Target, a Pseudonocardiaceae anti-sigma regulatory factor (serine/threonine protein kinase): MRIVELRGERIDVVLHGDDPPLARMRKWTSATLAGLGVADAVDTQLVGNALLSNAFRHAVAPRHFRLRLVRDVIRVEVEDASPQLLPVLSRFEPLQPSGRGLLLVNRLATLWGVVQGPTSKTVWAEVAVNRPGA

Starting minibinder, 65 residues: MTKKEKMRLVIEAFPADDGNPLHEEFMVWAFSELFGLDEDGKALAAKYVKNWDKLLKYLDKYPDQ

Computed backbone of the complex, before any changes:
Amino acid sequence: MRIVELRGERIDVVLHGDDPPLARMRKWTSATLAGLGVADAVDTQLVGNALLSNAFRHAVAPRHFRLRLVRDVIRVEVEDASPQLLPVLSRFEPLQPSGRGLLLVNRLATLWGVVQGPTSKTVWAEVAVNRPGA
Amino acid sequence: MTKKEKMRLVIEAFPADDGNPLHEEFMVWAFSELFGLDEDGKALAAKYVKNWDKLLKYLDKYPDQ
């Protein structure tokens, strides 16, 4: 696992290997949010691990994990190199097997979606958090 | 959403993932984190992580918050 600090509003981690680094990314998430003044990282950790597990199970490297704090919302993003393998949460295929982790995301996040590019896609979710003094 | 409701979502999201130690670790972590378990409670949770009916019944021991 390699951590690449981006300038500005977003922190990006490039993920290597074939196994999702669930525990390591939970620790990283907690430390990152604490540094941003967010003490309770549990919902973000749950959502982040669900997105990570889905990306490692169904998509290919290179993968990125990103966090960004905007007001009282953490935006969690997982990018992978499978742009045509879209996560399904639609009225047409609500029970598709590849979407079980997304059911958790759909219930915990205030909003989630997909940004599709020509060589990659990013699945993102916004998690509400409490900030002291915010 | 209550801690019990969050834990049910975790259990439902990974019901077919038998024997994957990464998902078992995630479930034990989620249970211990949501309910503030000590090391004895974590060890007990790990015994029941593959038996969701018993794990859900064990959750009834904790108040909703």
């Amino acid at each position: 696992m390699r951590i690449v600090e981006l300038r500005g509003e977003r922190i990006d981690v490039v993920l290597h290997g074939d196994d999702p680094p669930l525990a390591r990314m939970r620790k990283w998430t907690s430390a990152t949010l604490a540094g941003l003044g967010v003490a309770d990282a549990v919902d973000t950790q749950l959502v982040g691990n669900a997105l990570l597990s889905n990306a490692f199970r169904h998509a290919v490297a290179p993968r990125h994990f990103r966090l960004r704090l905007v007001r009282d919302v953490i935006r969690v993003e997982v990018e992978d190199a499978s742009p045509q393998l879209l996560p399904v949460l639609s009225r047409f295929e609500p029970l598709q097997p590849s979407g079980r982790g997304l059911l958790l995301v759909n219930r915990l996040a205030t909003l989630w979606g997909v940004v599709q590019g020509p060589t990659s896609k990013t699945v993102w979710a916004e998690v509400a958090v409490n900030r002291p003094g915010a | 959403m209550t801690k019990k409701e969050k834990m049910r979502l975790v259990i439902e999201a990974f019901p077919a993932d038998d024997g994957n130690p990464l998902h078992e670790e995630f479930m034990v972590w989620a249970f211990s984190e949501l309910f503030g378990l000590d090391e004895d409670g974590k060890a007990l949770a790990a015994k029941y992580v593959k038996n969701w009916d018993k794990l859900l019944k064990y959750l009834d021991k904790y108040p909703d918050q």

The site is mostly helical. The target's hydrophobic Leu22, Val42, Leu46, Leu104 and Leu108 lie among its charged Arg26, Asp43, Arg57 and Arg107. All structures here are predicted, and every effect is computed from them rather than measured. Each design changes binder residues in the parent, the best design so far.

## Design 1

Will the target be bound less tightly after Leu22 to Glu and Phe26 to Trp? No, predicted binding is about equally tight, so the parent stays. In helix 2, Trp26 trades target Leu46 for Leu22, Ala50 and Leu104, while Glu22 hydrogen-bonds to the target's Leu22 backbone. A larger aromatic ring seems tolerated.

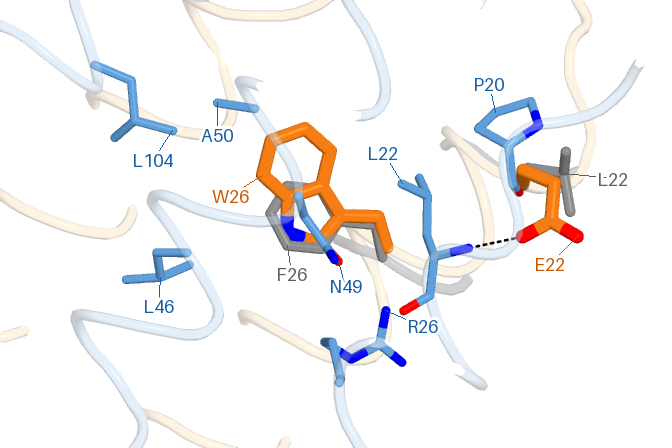
Phe26 to Trp and Leu22 to Glu (old side chains gray, new orange) near target Leu22, Asn49 and Leu104 (blue). Dashes in these pictures mark polar contacts in a single prediction; the text goes by what most predictions agree on, which may be fewer bonds.

## Design 2

Is the design with Trp29 to Val and Glu33 to Ile worse at binding than the parent? Yes, it is predicted to be far worse. In helix 2, Val29 loses tryptophan's contacts with target Gln45 and Leu46, and the binder shifts. Ile33 reaches both, but apparently cannot replace the broad ring.

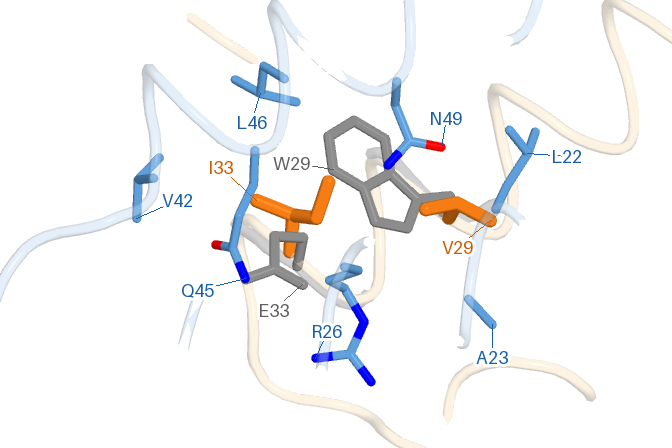
Trp29 to Val and Glu33 to Ile near target Arg26, Gln45 and Leu46, with the parent overlaid on the new pose.

## Design 3

Do Ala16 to Met, Leu22 to Ala and His23 to Tyr make a poorer binder? No, a roughly equivalent one is predicted. Tyr23 rests against target Ser53 and Arg57, to which histidine made hydrogen bonds, suggesting those bonds are replaceable. Loop residue 16 makes no lasting contact.

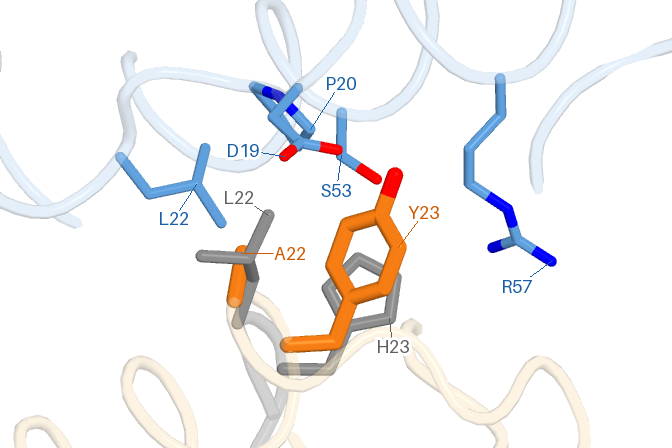
His23 to Tyr and Leu22 to Ala near target Pro20, Ser53 and Arg57.

## Design 4

Do Trp52 to Ala and Asp53 to Lys enhance binding? Yes, predicted binding improves, and this becomes the parent. Neither helix 4 position steadily touches the target before or after, and binder His23 loses its hydrogen bonds, so the contacts do not explain the gain.

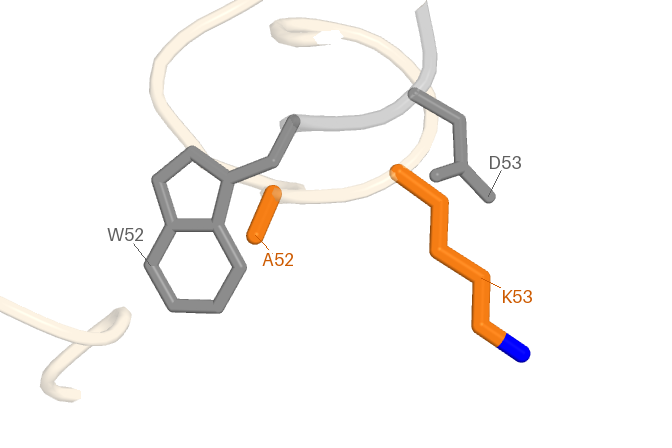
Trp52 to Ala and Asp53 to Lys, with no target residue nearby.

## Design 5

Will the target be held less tightly after Asn20 to Glu, Glu25 to Tyr and Ala30 to Val? Yes, far less tightly in the prediction. Helix 2 loses Glu25's salt bridge to target Arg26. That may outweigh Glu20's new bridge to target Arg57 and Val30's closer packing against target Leu46.

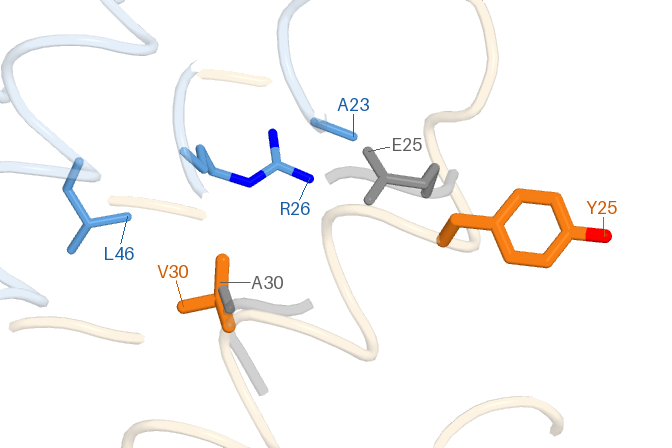
Glu25 to Tyr and Ala30 to Val near target Arg26 and Leu46.

## Design 6

Is binding worse with Lys6 to Phe and Leu22 to Ile? Yes, it is computed to be far worse, and the binder cannot be placed reliably. In the parent's helix 1, Lys6 pairs with target Asp43. Phenylalanine has no charge to offer, a plausible cause.

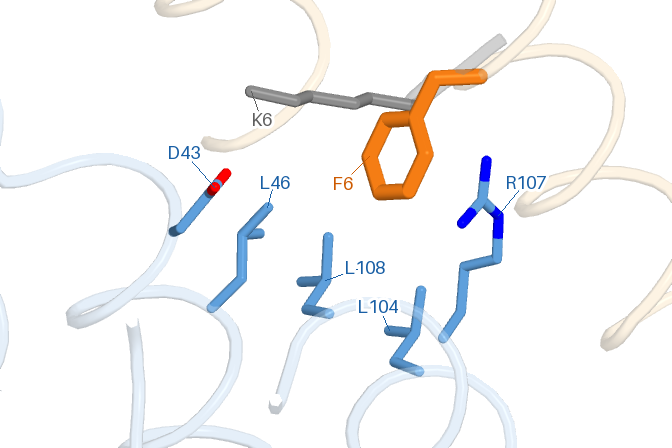
Lys6 to Phe near target Asp43 and Leu108.

## Design 7

Do Met1 to Trp and Glu33 to Tyr give a poorer binder than the parent? Yes, a much poorer one is predicted. At the chain's start, Trp1 keeps methionine's contacts with target Arg107 and Leu108 and adds a backbone hydrogen bond, while Tyr33 meets target Val42. These contacts leave the drop unexplained.

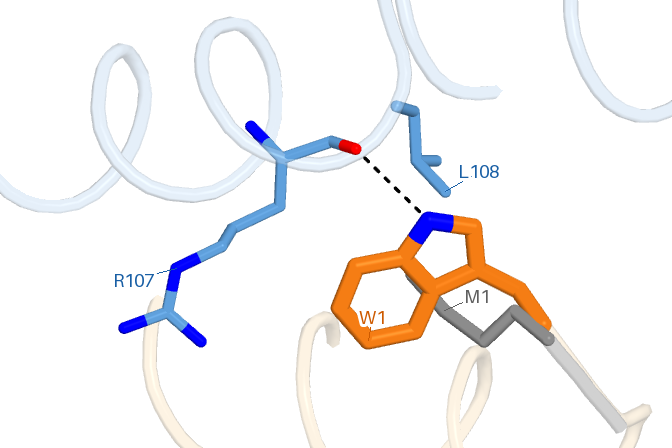
Met1 to Trp beside target Arg107 and Leu108.

## Design 8

Is binding enhanced by Leu9 to Ile and Glu25 to Arg? No, modelled binding falls sharply. Ile9 retains helix 1's contacts with target Leu104 and Arg107. Arg25 is the likelier cause, since it removes the salt bridge to target Arg26 and carries the same charge as that residue.

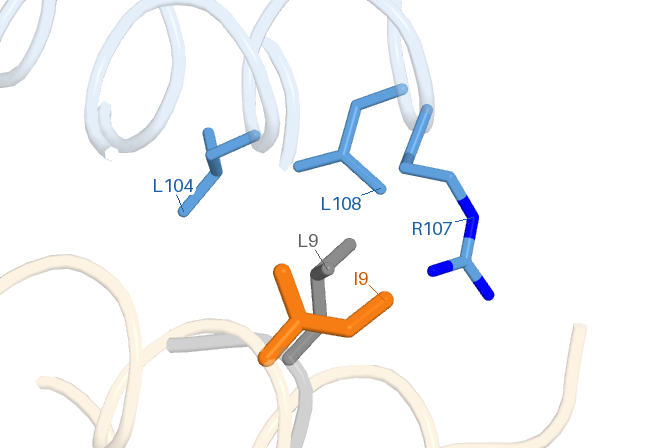
Leu9 to Ile near target Leu104 and Arg107.

## Design 9

Will the target be bound less tightly after Asp17 to Tyr, Phe26 to Gln and Glu33 to Ala? Yes, looser binding is predicted. Loop residue 17 loses its salt bridge to target Arg57. Gln26 hydrogen-bonds to target Arg26 and Asn49 but gives up the ring's packing against target Leu46. Either loss could matter.

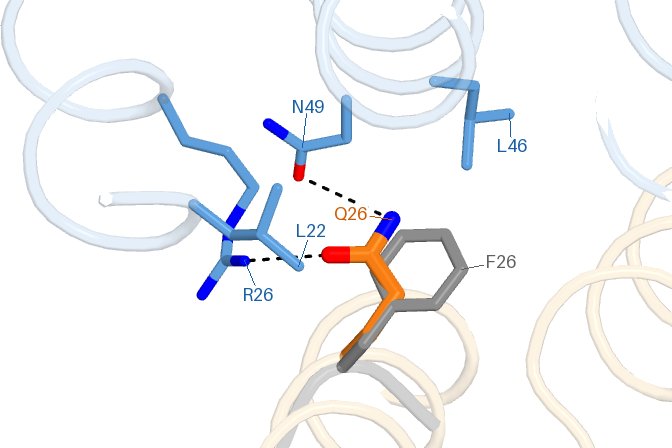
Phe26 to Gln among target Arg26, Leu46 and Asn49.

## Design 10

Is the design with Lys6 to Leu, Asp17 to Gln and Ala30 to Gln worse at binding? Yes, far worse by prediction, with no dependable bound arrangement. Neutral residues at 6 and 17 cannot form the parent's salt bridges to target Asp43 and Arg57, which probably contributes.

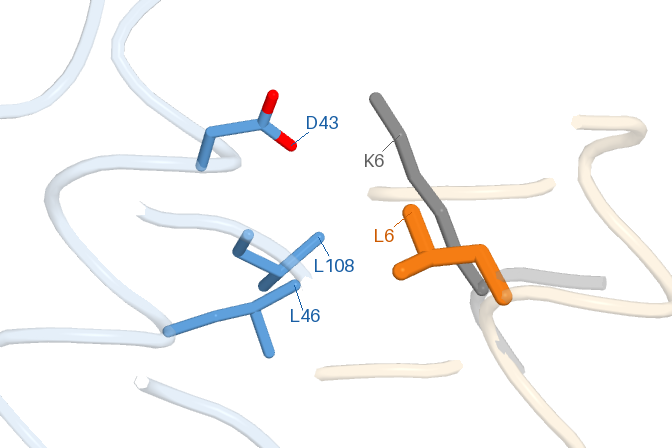
Lys6 to Leu, overlaid on the parent's pose, near target Asp43 and Leu108.

## Design 11

Do Asp18 to Thr, Met27 to Leu and Gln65 to Asn make a poorer binder? No, a better one is predicted, and it becomes the parent. Positions 18 and 65 lie in loops and 27 in helix 2. None holds a steady target contact in either design, leaving the reason unclear.

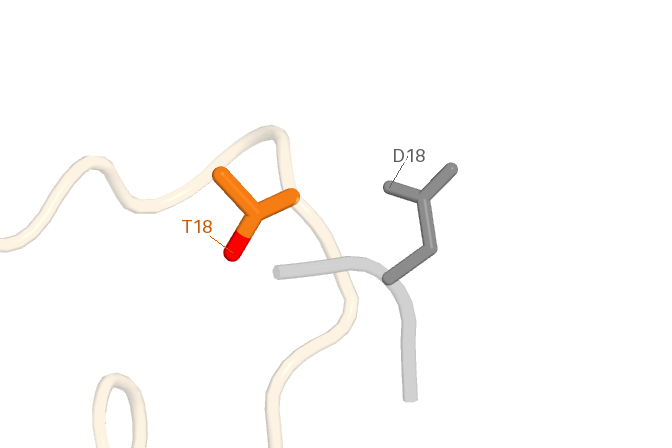
Asp18 to Thr, with no target residue close enough to draw.

## Design 12

Do Lys6 to Tyr, Ala13 to Glu and Pro15 to Gln enhance binding? No, they greatly reduce predicted binding. Tyr6 hydrogen-bonds to target Asp43, perhaps a poor substitute for a salt bridge. Glu13 lies against target Leu103 and Leu104, unfavorable company for a charge, and binder Met1 loses its contacts.

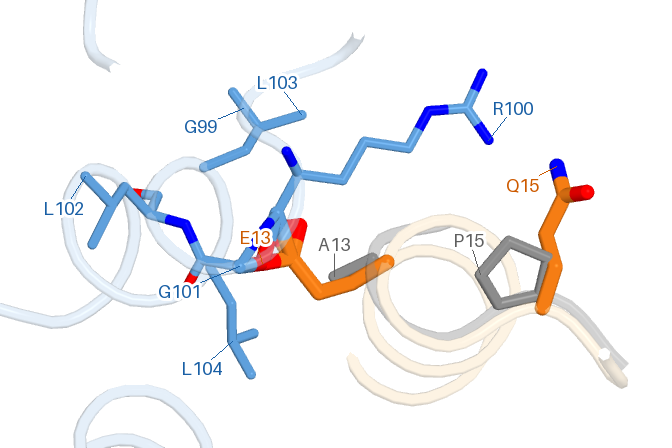
Ala13 to Glu and Pro15 to Gln near target Arg100, Leu103 and Leu104.

## Design 13

Will binding be less tight after Leu22 to Asp, Glu24 to Asp and Glu33 to Gln? No, it is expected to be about as tight, and the parent stays. Asp22 leaves target Pro20 but keeps target Leu22, Gln33 meets target Val42, and position 24 remains uninvolved. These helix 2 positions appear to have some latitude.

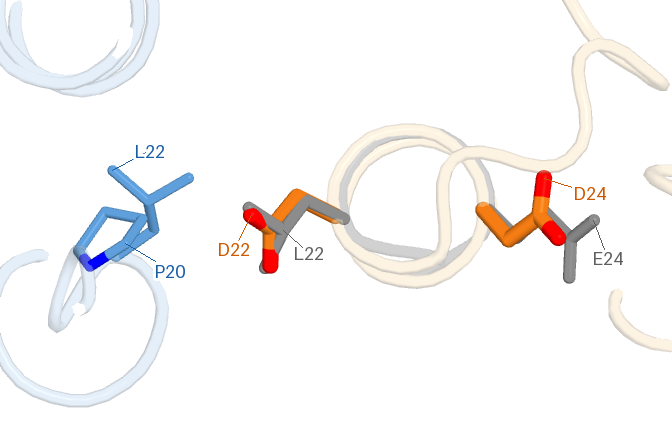
Leu22 to Asp and Glu24 to Asp, with target Pro20 and Leu22.

## Design 14

Is binding worse with Lys6 to Trp, Leu9 to Gln and Trp29 to Gln? Yes, far worse in the prediction, and the binder's placement is uncertain. The changes remove the charged partner of target Asp43 and hydrophobic partners of target Leu104 and Leu46. Any of these could contribute.

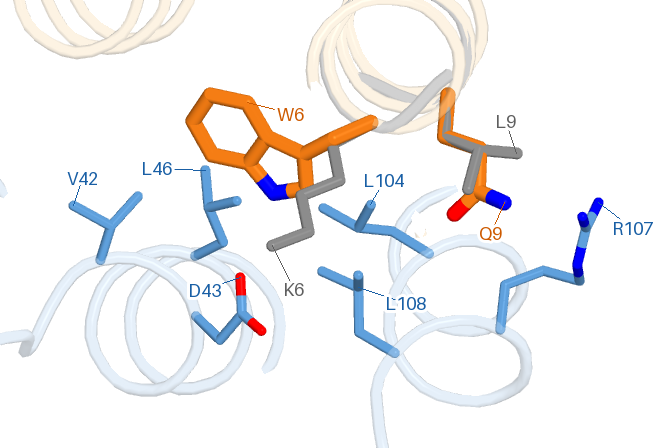
Lys6 to Trp and Leu9 to Gln, overlaid on the parent's pose, near target Asp43, Leu104 and Arg107.

## Design 15

Do Trp29 to Tyr and Leu34 to Ser give a poorer binder? Yes, a far poorer one is predicted. Tyr29 hydrogen-bonds to target Gln45 but no longer reaches target Leu46, and Ser34 only grazes target Val42, where leucine packed. Helix 2 probably loses too much hydrophobic contact.

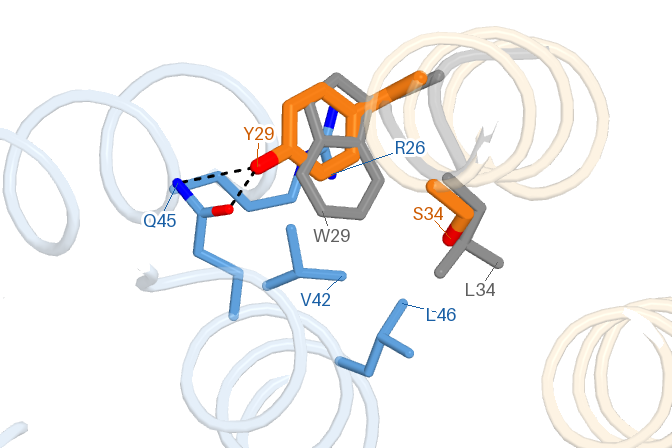
Trp29 to Tyr and Leu34 to Ser near target Val42, Gln45 and Leu46.

## Design 16

Do Met1 to His, Phe14 to Leu and Leu22 to Arg enhance binding? No, computed binding weakens. Loop residue Leu14 loses phenylalanine's contacts with target Ala50, Ser53 and Gly101, and His1 exchanges packing for a hydrogen bond to the target's Arg107 backbone. Arg22's new salt bridge to target Asp19 apparently does not compensate.

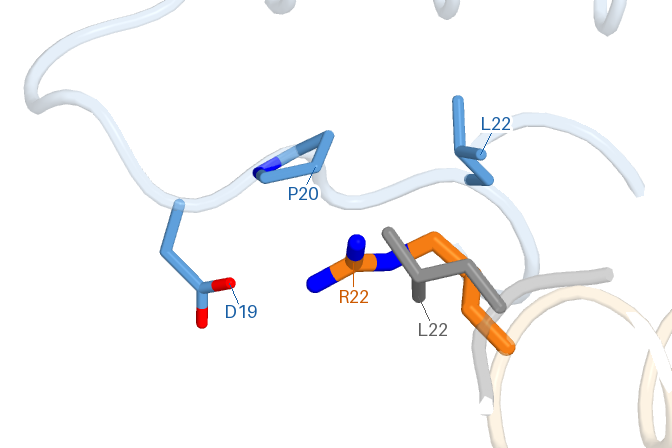
Leu22 to Arg near target Asp19, Pro20 and Leu22.

## The resulting binder

Design 11 is the best overall, with predicted binding far better than the start's and a confidently modelled interface. It carries Trp52 to Ala, Asp53 to Lys, Asp18 to Thr, Met27 to Leu and Gln65 to Asn.

Its sequence: MTKKEKMRLVIEAFPADTGNPLHEEFLVWAFSELFGLDEDGKALAAKYVKNAKKLLKYLDKYPDN

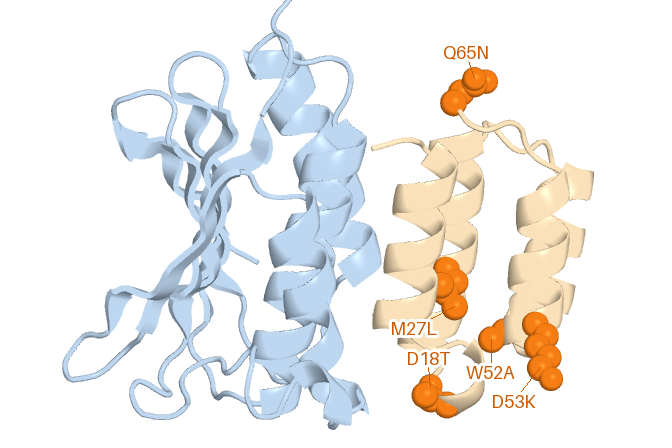
The final complex, with the target pale blue, the binder pale orange and side chains that differ from the start as orange spheres.

What does this target want from a binder? Because changes come in groups, each residue's role is inferred. The predictions favor two charge pairs: binder Lys6 with target Asp43, and binder Glu25 with target Arg26. They also favor aromatic side chains at binder positions 14, 26 and 29, particularly tryptophan at 29 against target Leu46. The binder's hydrophobic Met1, Leu9 and Val10 cover the region around target Leu104 and Leu108, and its Leu34 covers target Val42.

Binder positions 22 and 23 accept some variety, and positions outside the interface are worth varying, since the predicted gains arise there. The predictions argue against removing either charge pair, shrinking the aromatic side chains, or trading hydrophobic packing at positions 26 and 29 for hydrogen bonds.